# Changing a minibinder against RecO

The target is the DNA repair protein RecO from an Acidobacteriota bacterium.

Target sequence: MPLHDMHAFVLRSFTLKEADKICVLLTREAGQVRGVAKGARRLRSRFGASLEPFTEVQITYYQNESKELVALSSCEIVQSNFAAGISSERLGVIHYLTELLIEFTPAHEPNERVYRLVTATVETLKVADDAQLVALTRYFEVWLLKLAGFLADMKSCGDCSRAFTESETIWLDNEGQPHCRTCCDGAGDALVAVTRQTLQAMLKQAPQNFLTTNPDAVALQSLGGITIRLIHRALERAPKSYELLTRLRPVATN

Starting binder, the first template: GESYYDRLKRALRRGASDEEIRRIIEEMIGRDPEDAEALYKMLLEDGTYDLDRFRAIFEDVEAAF

In silico complex, binder last:
């Protein structure tokens, strides 16, 4: 059995029995990896004492073809990103983003673009203030949906192929495809000009740079309504942690 | 390949029949009982479906082994 050695982000960890842990990890080279760390809770273990979400680790593991879960041999902390002292709001965002990653990343399917999104998001979370958490969350949702194939480009109508003007309102259907007013008769989620500009700004730059543009709060609210509908369709349900994030949820609208 | 964790999670979330849930659990335990114990723990921690129902079905299948 080959021994694997790679960098990862912790997405989730669970206790197992008295001394063991189950870890869900996002790796660059192997995608989402789920494994058992025997003895991880012992004082002198080869596993980090705290495996909080988005902790950066170096792992070694064996994959036995007869087992679904890998056998983690070591899990050494490279960087503890979000330990003690963070606000409950910030912790809630972290749990939401890691839930989305667990749901949108297939096991054993590497995705370099998702890994880079996570790296940039984690670095941005370290410096973003609480007022910026909504914008960062919308940014992450948009990019994750786009990378997972649930959000089309916004250049032309999905029905008639006409190129959109900069100022026109477009409508997104339940599959994230854009339509002009003529083709959809106003059915779907409306993206007015400022919302389209905010979306374009998200897609053109790194998350830290996007935050410096001070994006429009109403545009972010509109995007939040769109992203949760697309996430709900992709997952066939709302994410579990979404209900706990009262500040991030859009107000109840049609 | 889809994993047993993902298959069972999806089936539970969409309200699949007890018969379908039992079949997946039977395959999971039959493949590797130790692995199934860890997967069961992960599924109990998910919380996006009826845990009492899941626990009852799992216990019924496990008792037959």
């Amino acid at each position: 059995m080959p021994l694997h050695d790679m960098h990862a982000f912790v997405l989730r960890s669970f206790t197992l029995k008295e001394a063991d842990k189950i870890c869900v990890l996002l790796t660059r080279e192997a995608g989402q990896v789920r494994g058992v760390a025997k003895g991880a809770r012992r004082l002198r273990s080869r596993f980090g004492a705290s495996l909080e979400p988005f902790t950066e680790v170096q792992i070694t593991y064996y994959q036995n073809e007869s087992k679904e879960l890998v056998a983690l041999s070591s899990c050494e902390i490279v960087q503890s990103n979000f330990a003690a002292g963070i606000s409950s709001e910030r912790l809630g965002v972290i749990h939401y983003l890691t839930e989305l990653l667990i749901e949108f990343t297939p096991a054993h399917e590497p995705n370099e673009r998702v890994y880079r999104l996570v790296t940039a998001t984690v670095e941005t979370l370290k410096v973003a203030d609480d007022a910026q958490l909504v914008a960062l969350t919308r940014y992450f949702e948009v990019w994750l949906l786009k990378l997972a194939g649930f959000l089309a480009d916004m250049k032309s109508c999905g029905d008639c192929s006409r190129a959109f003007t900069e100022s026109e309102t477009i409508w997104l259907d339940n599959e994230g495809q854009p339509h002009c007013r003529t083709c959809c008769d106003g059915a779907g989620d409306a993206l007015v000009a400022v919302t389209r500009q905010t979306l374009q700004a998200m897609l053109k730059q790194a998350p830290q740079n996007f935050l410096t543009t001070n994006p429009d709060a109403v545009a972010l609210q509109s995007l939040g309504g769109i992203t949760i509908r697309l996430i709900h369709r992709a997952l066939e349900r709302a994410p579990k942690s979404y209900e706990l994030l009262t500040r991030l949820r859009p107000v109840a609208t049609n | 390949g889809e994993s047993y964790y993902d298959r069972l999670k999806r089936a539970l979330r969409r309200g699949a029949s007890d018969e379908e849930i039992r079949r997946i659990i039977e395959e999971m335990i039959g493949r590797d009982p130790e692995d199934a114990e860890a997967l069961y723990k992960m599924l109990l921690e998910d919380g996006t479906y009826d845990l009492d129902r899941f626990r009852a079905i799992f216990e019924d299948v496990e008792a037959a082994f």

All structures and binding changes described here are computed predictions, not experimental observations.

## Design 1: D35Q/M42T/D46Y

Problem: Binder Asp35 hydrogen-bonds to the backbone of target Glu68 and Leu69. Binder Met42 rests against target Phe14, Ile22 and Arg34, while binder Asp46 lies near target Glu103 and bonds through its backbone to target Lys240. What does D35Q/M42T/D46Y do?

Solution: Predicted affinity is much lower, and no reliable complex emerges. Lost hydrogen bonds or hydrophobic contact could be responsible, but the changes cannot be separated.

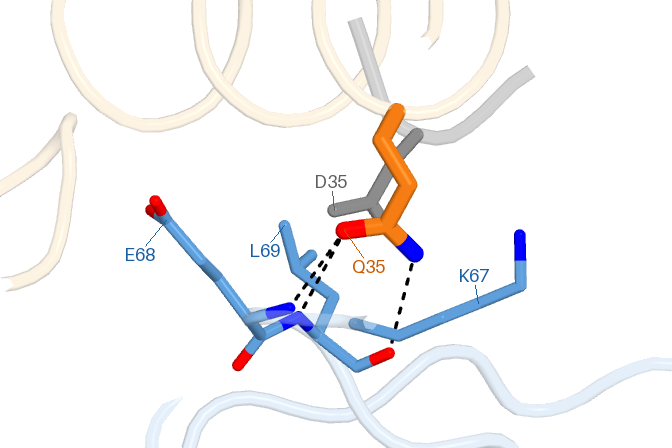
D35Q beside target Lys67, Glu68 and Leu69, with the old side chain gray, the new one orange and target residues blue. Here and below, any dashes link polar atoms that lie close in one sampled model; some don't hold up in repeat predictions, and the text doesn't count them.

## Design 2: A64Q

Problem: Binder Ala64, in helix 4, makes no lasting contact with the target. Does A64Q matter?

Solution: Predicted binding is essentially unchanged, and the template stays. Glutamine makes no lasting contact either, which probably explains the indifference.

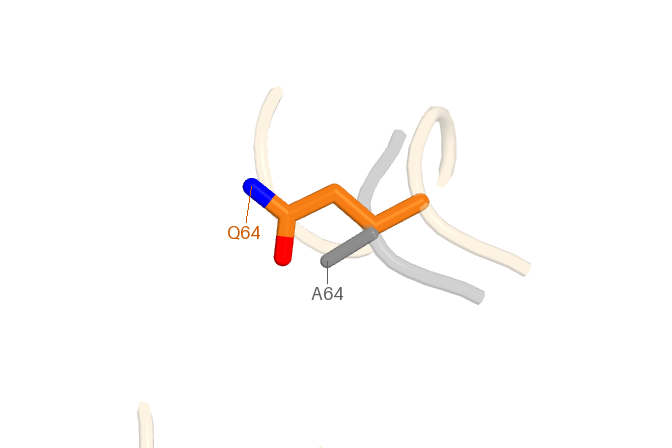
A64Q, with no target residue near enough to draw.

## Design 3: R31L

Problem: Binder Arg31, in helix 2, hydrogen-bonds to the backbone of target Glu65 and Ser66. How does R31L fare?

Solution: The change is predicted to be tolerated, but is not kept. Leucine only grazes target Ser66. Binder Asp35 gains a salt bridge to target Lys67, and binder Glu45 a backbone hydrogen bond to target Lys240, perhaps offsetting the loss.

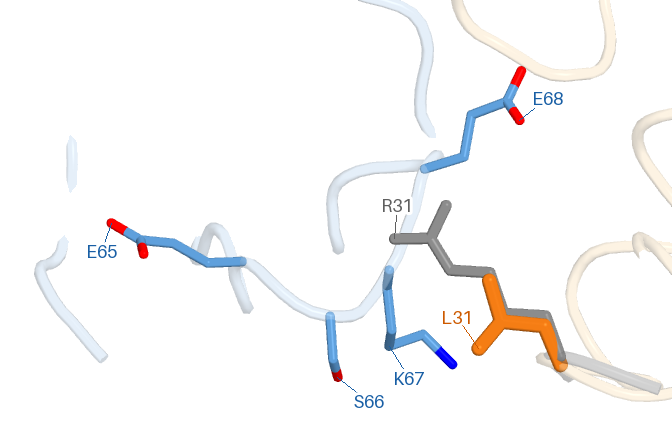
R31L beside target Glu65, Ser66, Lys67 and Glu68.

## Design 4: R31K/E34M/D46E

Problem: Binder Arg31 bonds to the target's Glu65–Ser66 backbone, binder Glu34 forms salt bridges with target Lys38 and Lys67, and binder Asp46 sits near target Glu103. What follows from R31K/E34M/D46E?

Solution: Predicted binding is greatly reduced. Lys31 touches target Ser66 without hydrogen bonding, Met34 loses the salt bridges, and Glu46 still places a negative charge near Glu103. The polar losses may add up while the repulsion persists.

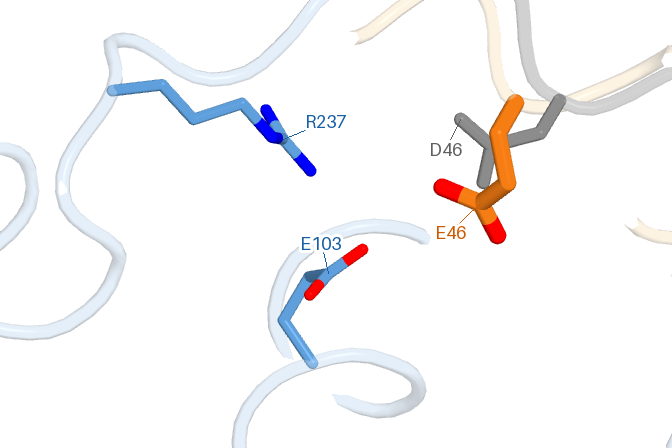
D46E beside target Glu103 and Arg237.

## Design 5: Y4S/R31Q/D32Q/A38R

Problem: Binder Tyr4 bonds through its backbone to target Glu68. Binder Arg31, Asp32 and Ala38 meet the target's Glu65–Ser66 backbone, Lys67 and Ile22, respectively. What is the effect of Y4S/R31Q/D32Q/A38R?

Solution: The set is predicted to be severely damaging, leaving the binder's placement uncertain. A long, charged arginine may fit poorly against hydrophobic Ile22, though any of the changes could contribute.

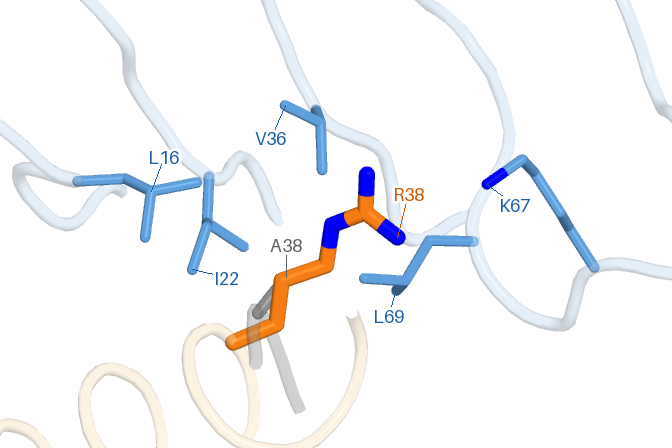
A38R, overlaid on the template's pose, with target Leu16, Ile22, Val36, Lys67 and Leu69.

## Design 6: Y5M

Problem: Binder Tyr5, in helix 1, lies against target Arg34 and makes a backbone hydrogen bond to target Glu68. What happens with Y5M?

Solution: This change alone leaves predicted affinity far lower, with no dependable binding arrangement. A flat aromatic ring can pair well with arginine's charged group, an interaction that flexible methionine probably cannot reproduce.

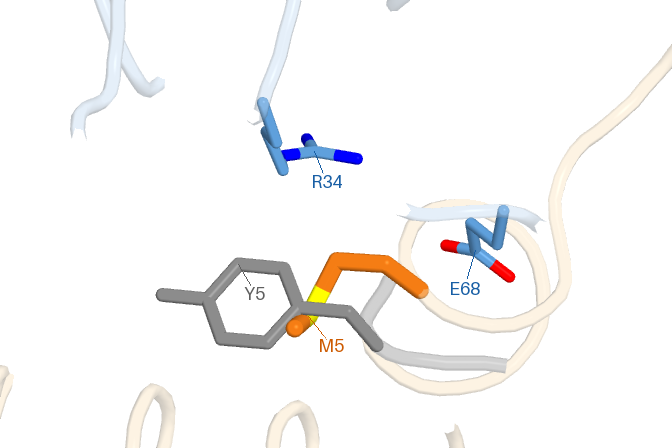
Y5M beside target Arg34 and Glu68.

## Design 7: Y4N/A38R/L39F

Problem: The backbone of binder Tyr4 bonds to target Glu68. In binder helix 3, Ala38 touches target Ile22, and Leu39 touches target Glu68 and Leu69. How does Y4N/A38R/L39F compare with the template?

Solution: Predicted binding is sharply reduced, and the complex cannot be modelled with confidence. Enlarging neighboring side chains may crowd the interface. A38R recurs from design 5, but has not been tested alone.

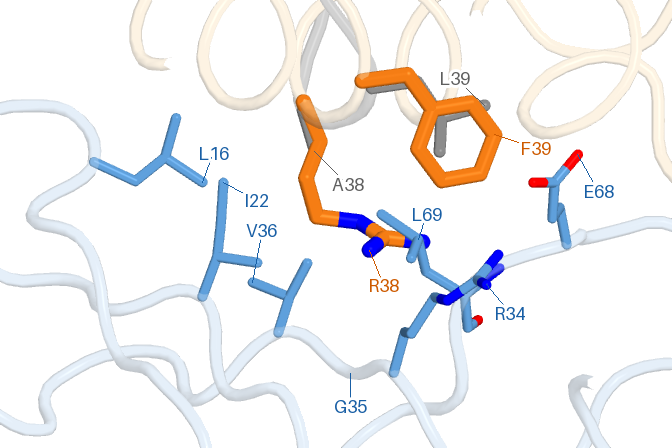
A38R/L39F, overlaid on the template's pose, with target residues including Leu16, Ile22, Glu68 and Leu69.

## Design 8: S3Q

Problem: Binder Ser3, just before helix 1, hydrogen-bonds to target Arg34 and Glu68. What does S3Q do?

Solution: Predicted affinity is lower. Glutamine still touches Glu68 but forms neither hydrogen bond. Although polar, it may be too long for a spot that suits a compact side chain.

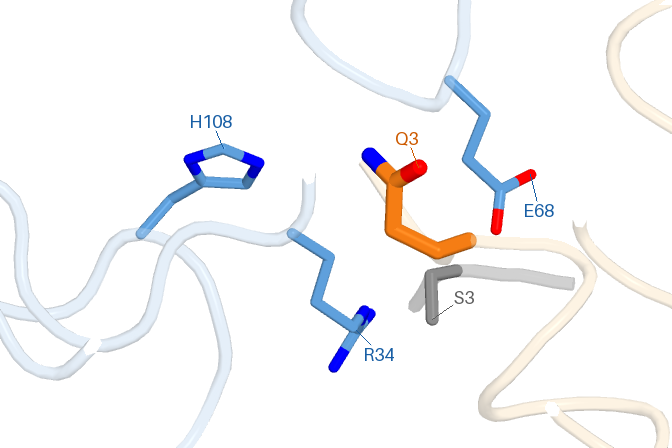
S3Q beside target Arg34, Glu68 and His108.

## Design 9: Y4N/D32Q/L39K

Problem: Binder Tyr4 and Leu39 both meet target Glu68, and Leu39 also touches target Leu69. Binder Asp32 forms a salt bridge with target Lys67. What comes of Y4N/D32Q/L39K?

Solution: These changes are predicted to be highly damaging, and no clear docking position remains. Neutralizing Asp32 and placing a charge beside Leu69 are both plausible, unproven causes.

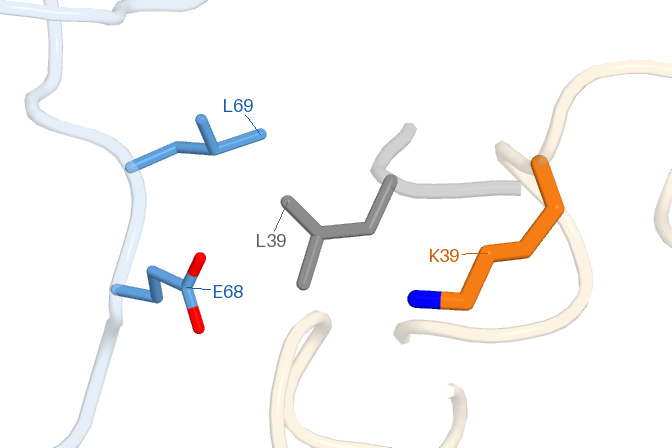
L39K, overlaid on the template's pose, with target Glu68 and Leu69.

## Design 10: E34D

Problem: Binder Glu34, in helix 3, forms salt bridges with target Lys38 and Lys67. What is the effect of shortening it with E34D?

Solution: Predicted binding is improved, and this design becomes the template. Yet aspartate loses both salt bridges and only brushes Lys38, so the contacts do not explain the gain.

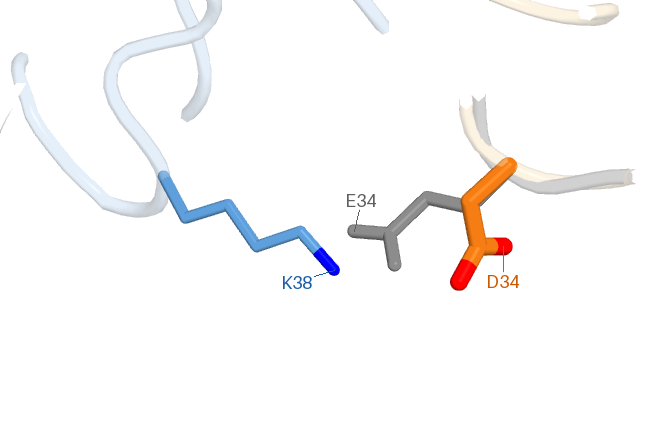
E34D beside target Lys38, with the old binder overlaid on the new pose.

## Design 11: S3T/Y4L/E62R

Problem: Binder Ser3 hydrogen-bonds to target Arg34 and Glu68, binder Tyr4 bonds to Glu68 through its backbone, and binder Glu62 has no lasting target contact. How does S3T/Y4L/E62R fare?

Solution: Predicted affinity is higher, and all three changes enter the template. Thr3 keeps the bond to Glu68, though not to Arg34. Leu4 keeps the backbone bond and also nestles against Glu68, while Arg62 stays clear of the target. A closer fit around Glu68 may help, but no change is isolated.

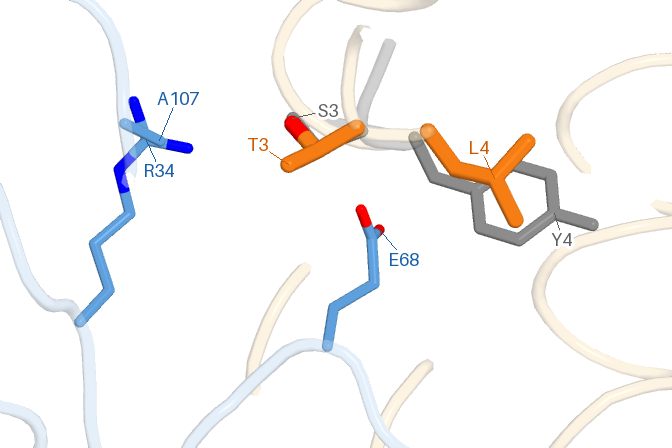
S3T/Y4L beside target Arg34, Glu68 and Ala107.

## Design 12: D34E

Problem: In the current template, binder Asp34 makes only glancing contact with target Lys67. What happens when D34E restores glutamate?

Solution: Predicted binding is about unchanged, so the template keeps aspartate. The salt bridges to target Lys38 and Lys67 return, while binder Thr3 loses its hydrogen bond to target Glu68. Together with design 10, this suggests that those bridges bring little net benefit.

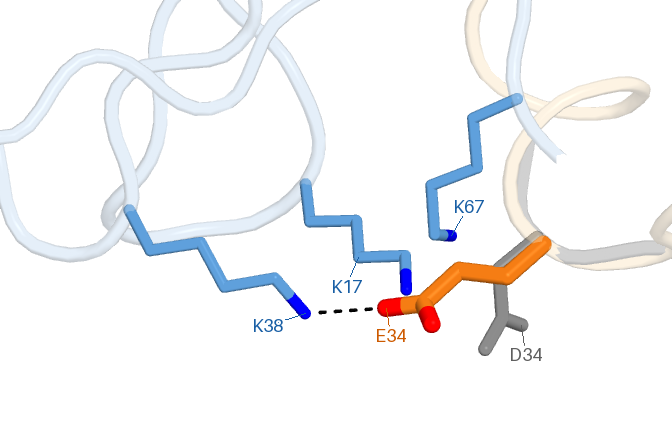
D34E beside target Lys17, Lys38 and Lys67.

## Design 13: D35T

Problem: Binder Asp35 touches target Lys67 and Leu69 and hydrogen-bonds to the backbone of target Glu68 and Leu69. What does D35T do?

Solution: Predicted affinity is far lower. Threonine touches Glu68 and Leu69 without bonding to their backbone, and binder Thr3, Arg31 and Asp32 also lose contacts. Aspartate's short carboxylate, well suited to accepting hydrogen bonds from backbone NH groups, probably anchors this target loop.

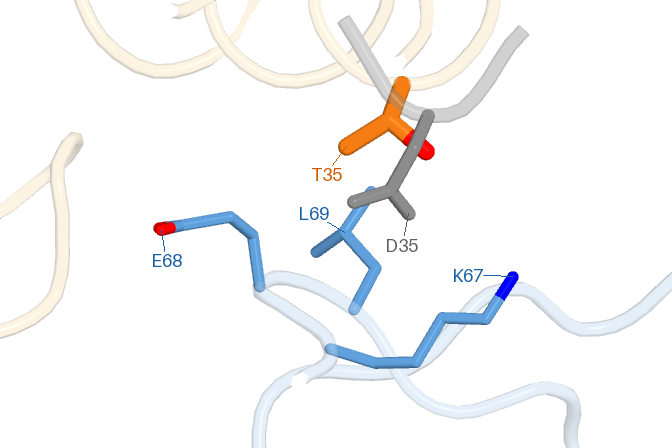
D35T beside target Lys67, Glu68 and Leu69.

## Design 14: D6F/R31K/L39I/M42Y

Problem: Binder Asp6 forms a salt bridge with target Arg34, and binder Arg31 touches target Ser66. Binder Leu39 meets target Glu68 and Leu69, while binder Met42 meets target Phe14, Ile22 and Arg34. What follows from D6F/R31K/L39I/M42Y?

Solution: Predicted binding is strongly reduced, with no trustworthy model of the complex. Removing the salt bridge or replacing pliable methionine with a rigid ring could each contribute.

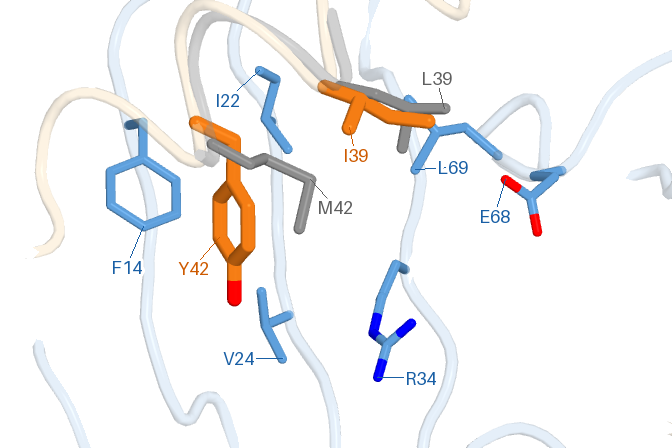
M42Y/L39I, overlaid on the template's pose, with target Phe14, Ile22, Val24, Arg34, Glu68 and Leu69.

## Design 15: R23A/K41E/E45Q

Problem: Binder Arg23 has no lasting target contact, and binder Lys41 touches target Ile22. Binder Glu45 rests on target Phe14 and bonds through its backbone to target Lys240. How does R23A/K41E/E45Q compare?

Solution: The set is predicted to be tolerated, and the template stays. Ala23 remains away from the interface, Glu41 meets target Leu16, and Gln45 hydrogen-bonds to target Thr15, including its backbone. Binder Ala38 shifts from Ile22 to Leu16. Losses elsewhere, such as binder Thr3's bond to target Glu68, may cancel the gains.

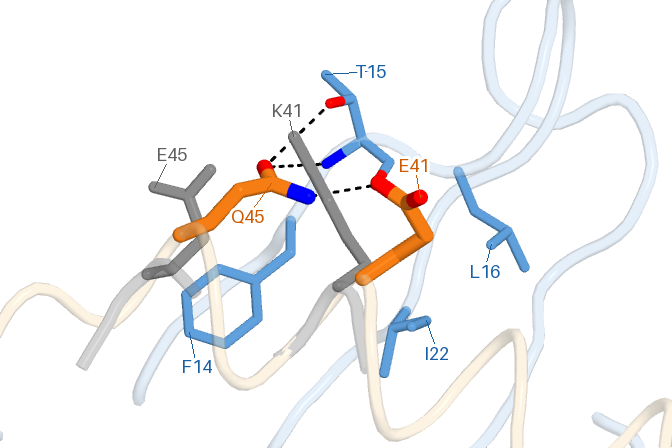
E45Q/K41E beside target Phe14, Thr15, Leu16 and Ile22.

## Design 16: Y5E/D6V/D34Y/E45L

Problem: Binder Tyr5 and Asp6 both engage target Arg34. Binder Asp34 skims target Lys67, and binder Glu45 meets target Phe14 and Lys240. What is the effect of Y5E/D6V/D34Y/E45L?

Solution: Predicted affinity is much lower, and the binder finds no convincing position. Losing the Tyr5 ring is a likely contributor, given design 6, and valine cannot form Asp6's salt bridge.

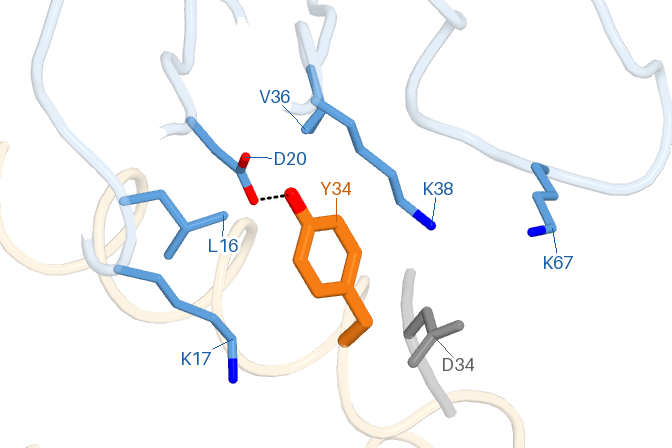
D34Y with nearby target residues including Lys17, Asp20, Lys38 and Lys67.

## Design 17: D34E/K41E/E45Q/D46Q

Problem: Binder Asp34 skims target Lys67, binder Lys41 touches target Ile22, and binder Glu45 touches target Phe14. Binder Asp46 lies near the like-charged target Glu103. What comes of D34E/K41E/E45Q/D46Q?

Solution: The combination is predicted to be advantageous and becomes the template. Glu34 regains its salt bridges, Glu41 meets target Leu16, and Gln45 hydrogen-bonds to target Thr15. Gln46 touches Phe14, keeps its backbone bond to target Lys240 and ends the charge repulsion. The other changes appear in the neutral designs 12 and 15, so D46Q is a plausible source of the gain, though untested alone.

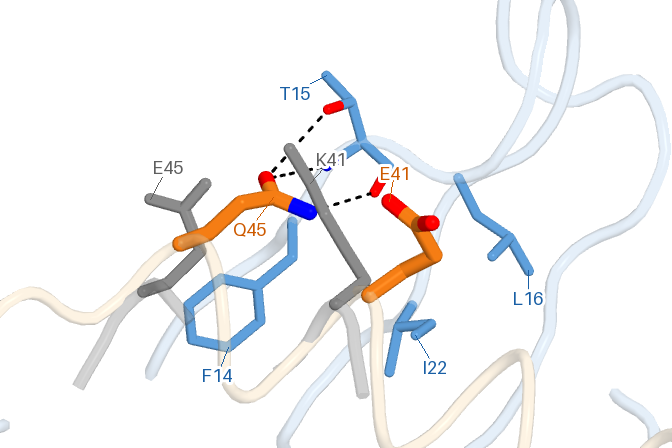
E45Q/K41E with target Phe14, Thr15, Leu16 and Ile22.

## Design 18: L4S/R31K/D32E/L39D

Problem: Binder Leu4, Arg31 and Leu39 all contact target Glu68, Arg31 through a salt bridge. Binder Asp32 hydrogen-bonds to target Ser66 and pairs with target Lys67. What does L4S/R31K/D32E/L39D do?

Solution: Predicted binding is greatly reduced. Ser4 hydrogen-bonds to Glu68, but Lys31 and Glu32 lose their predecessors' salt bridges. Asp39 pairs with target Arg34 while bringing negative charge near Glu68. Binder Asp6 loses its bridge to Arg34, and binder Asp35 its bond to the Glu68 backbone. The new pairings apparently cannot replace the disrupted network.

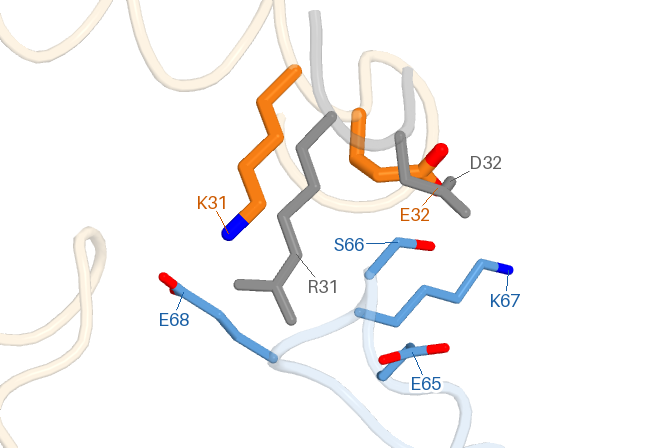
R31K/D32E beside target Glu65, Ser66, Lys67 and Glu68.

## What RecO wants from a binder

The best overall is design 17, whose predicted affinity is far higher than the starting binder's, with a confidently modelled interface. It carries S3T/Y4L/K41E/E45Q/D46Q/E62R, and position 34 is back to glutamate.

Final sequence: GETLYDRLKRALRRGASDEEIRRIIEEMIGRDPEDAEALYEMLLQQGTYDLDRFRAIFEDVRAAF

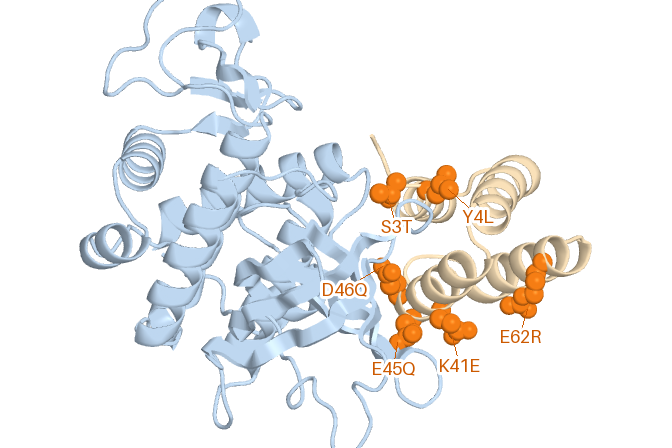
The final complex, with the target pale blue, the binder pale orange and side chains that differ from the start as orange spheres.

The predictions most clearly favor an aromatic tyrosine at binder position 5, against target Arg34, and aspartate at position 35, bonding to the target's Glu68–Leu69 backbone. Position 3 appears to need a compact side chain such as serine or threonine.

With less certainty, because the changes come in groups, they favor small Ala38 and hydrophobic Leu4, Leu39 and Met42 in the binder, along with Asp6 and Asp32 to pair with target Arg34 and Lys67. Neutral glutamines at binder positions 45 and 46 suit target Phe14 and Thr15. Binder Lys9 and Arg13 form salt bridges with target Glu103 but are never varied. Binder position 34 accepts either acidic residue, and positions 31 and 64 tolerate the single changes tried.

The predictions argue against losing the Tyr5 ring or the Asp35 carboxylate and, more tentatively, against bulk at binder position 38, charge at position 39 and an acidic side chain near target Glu103.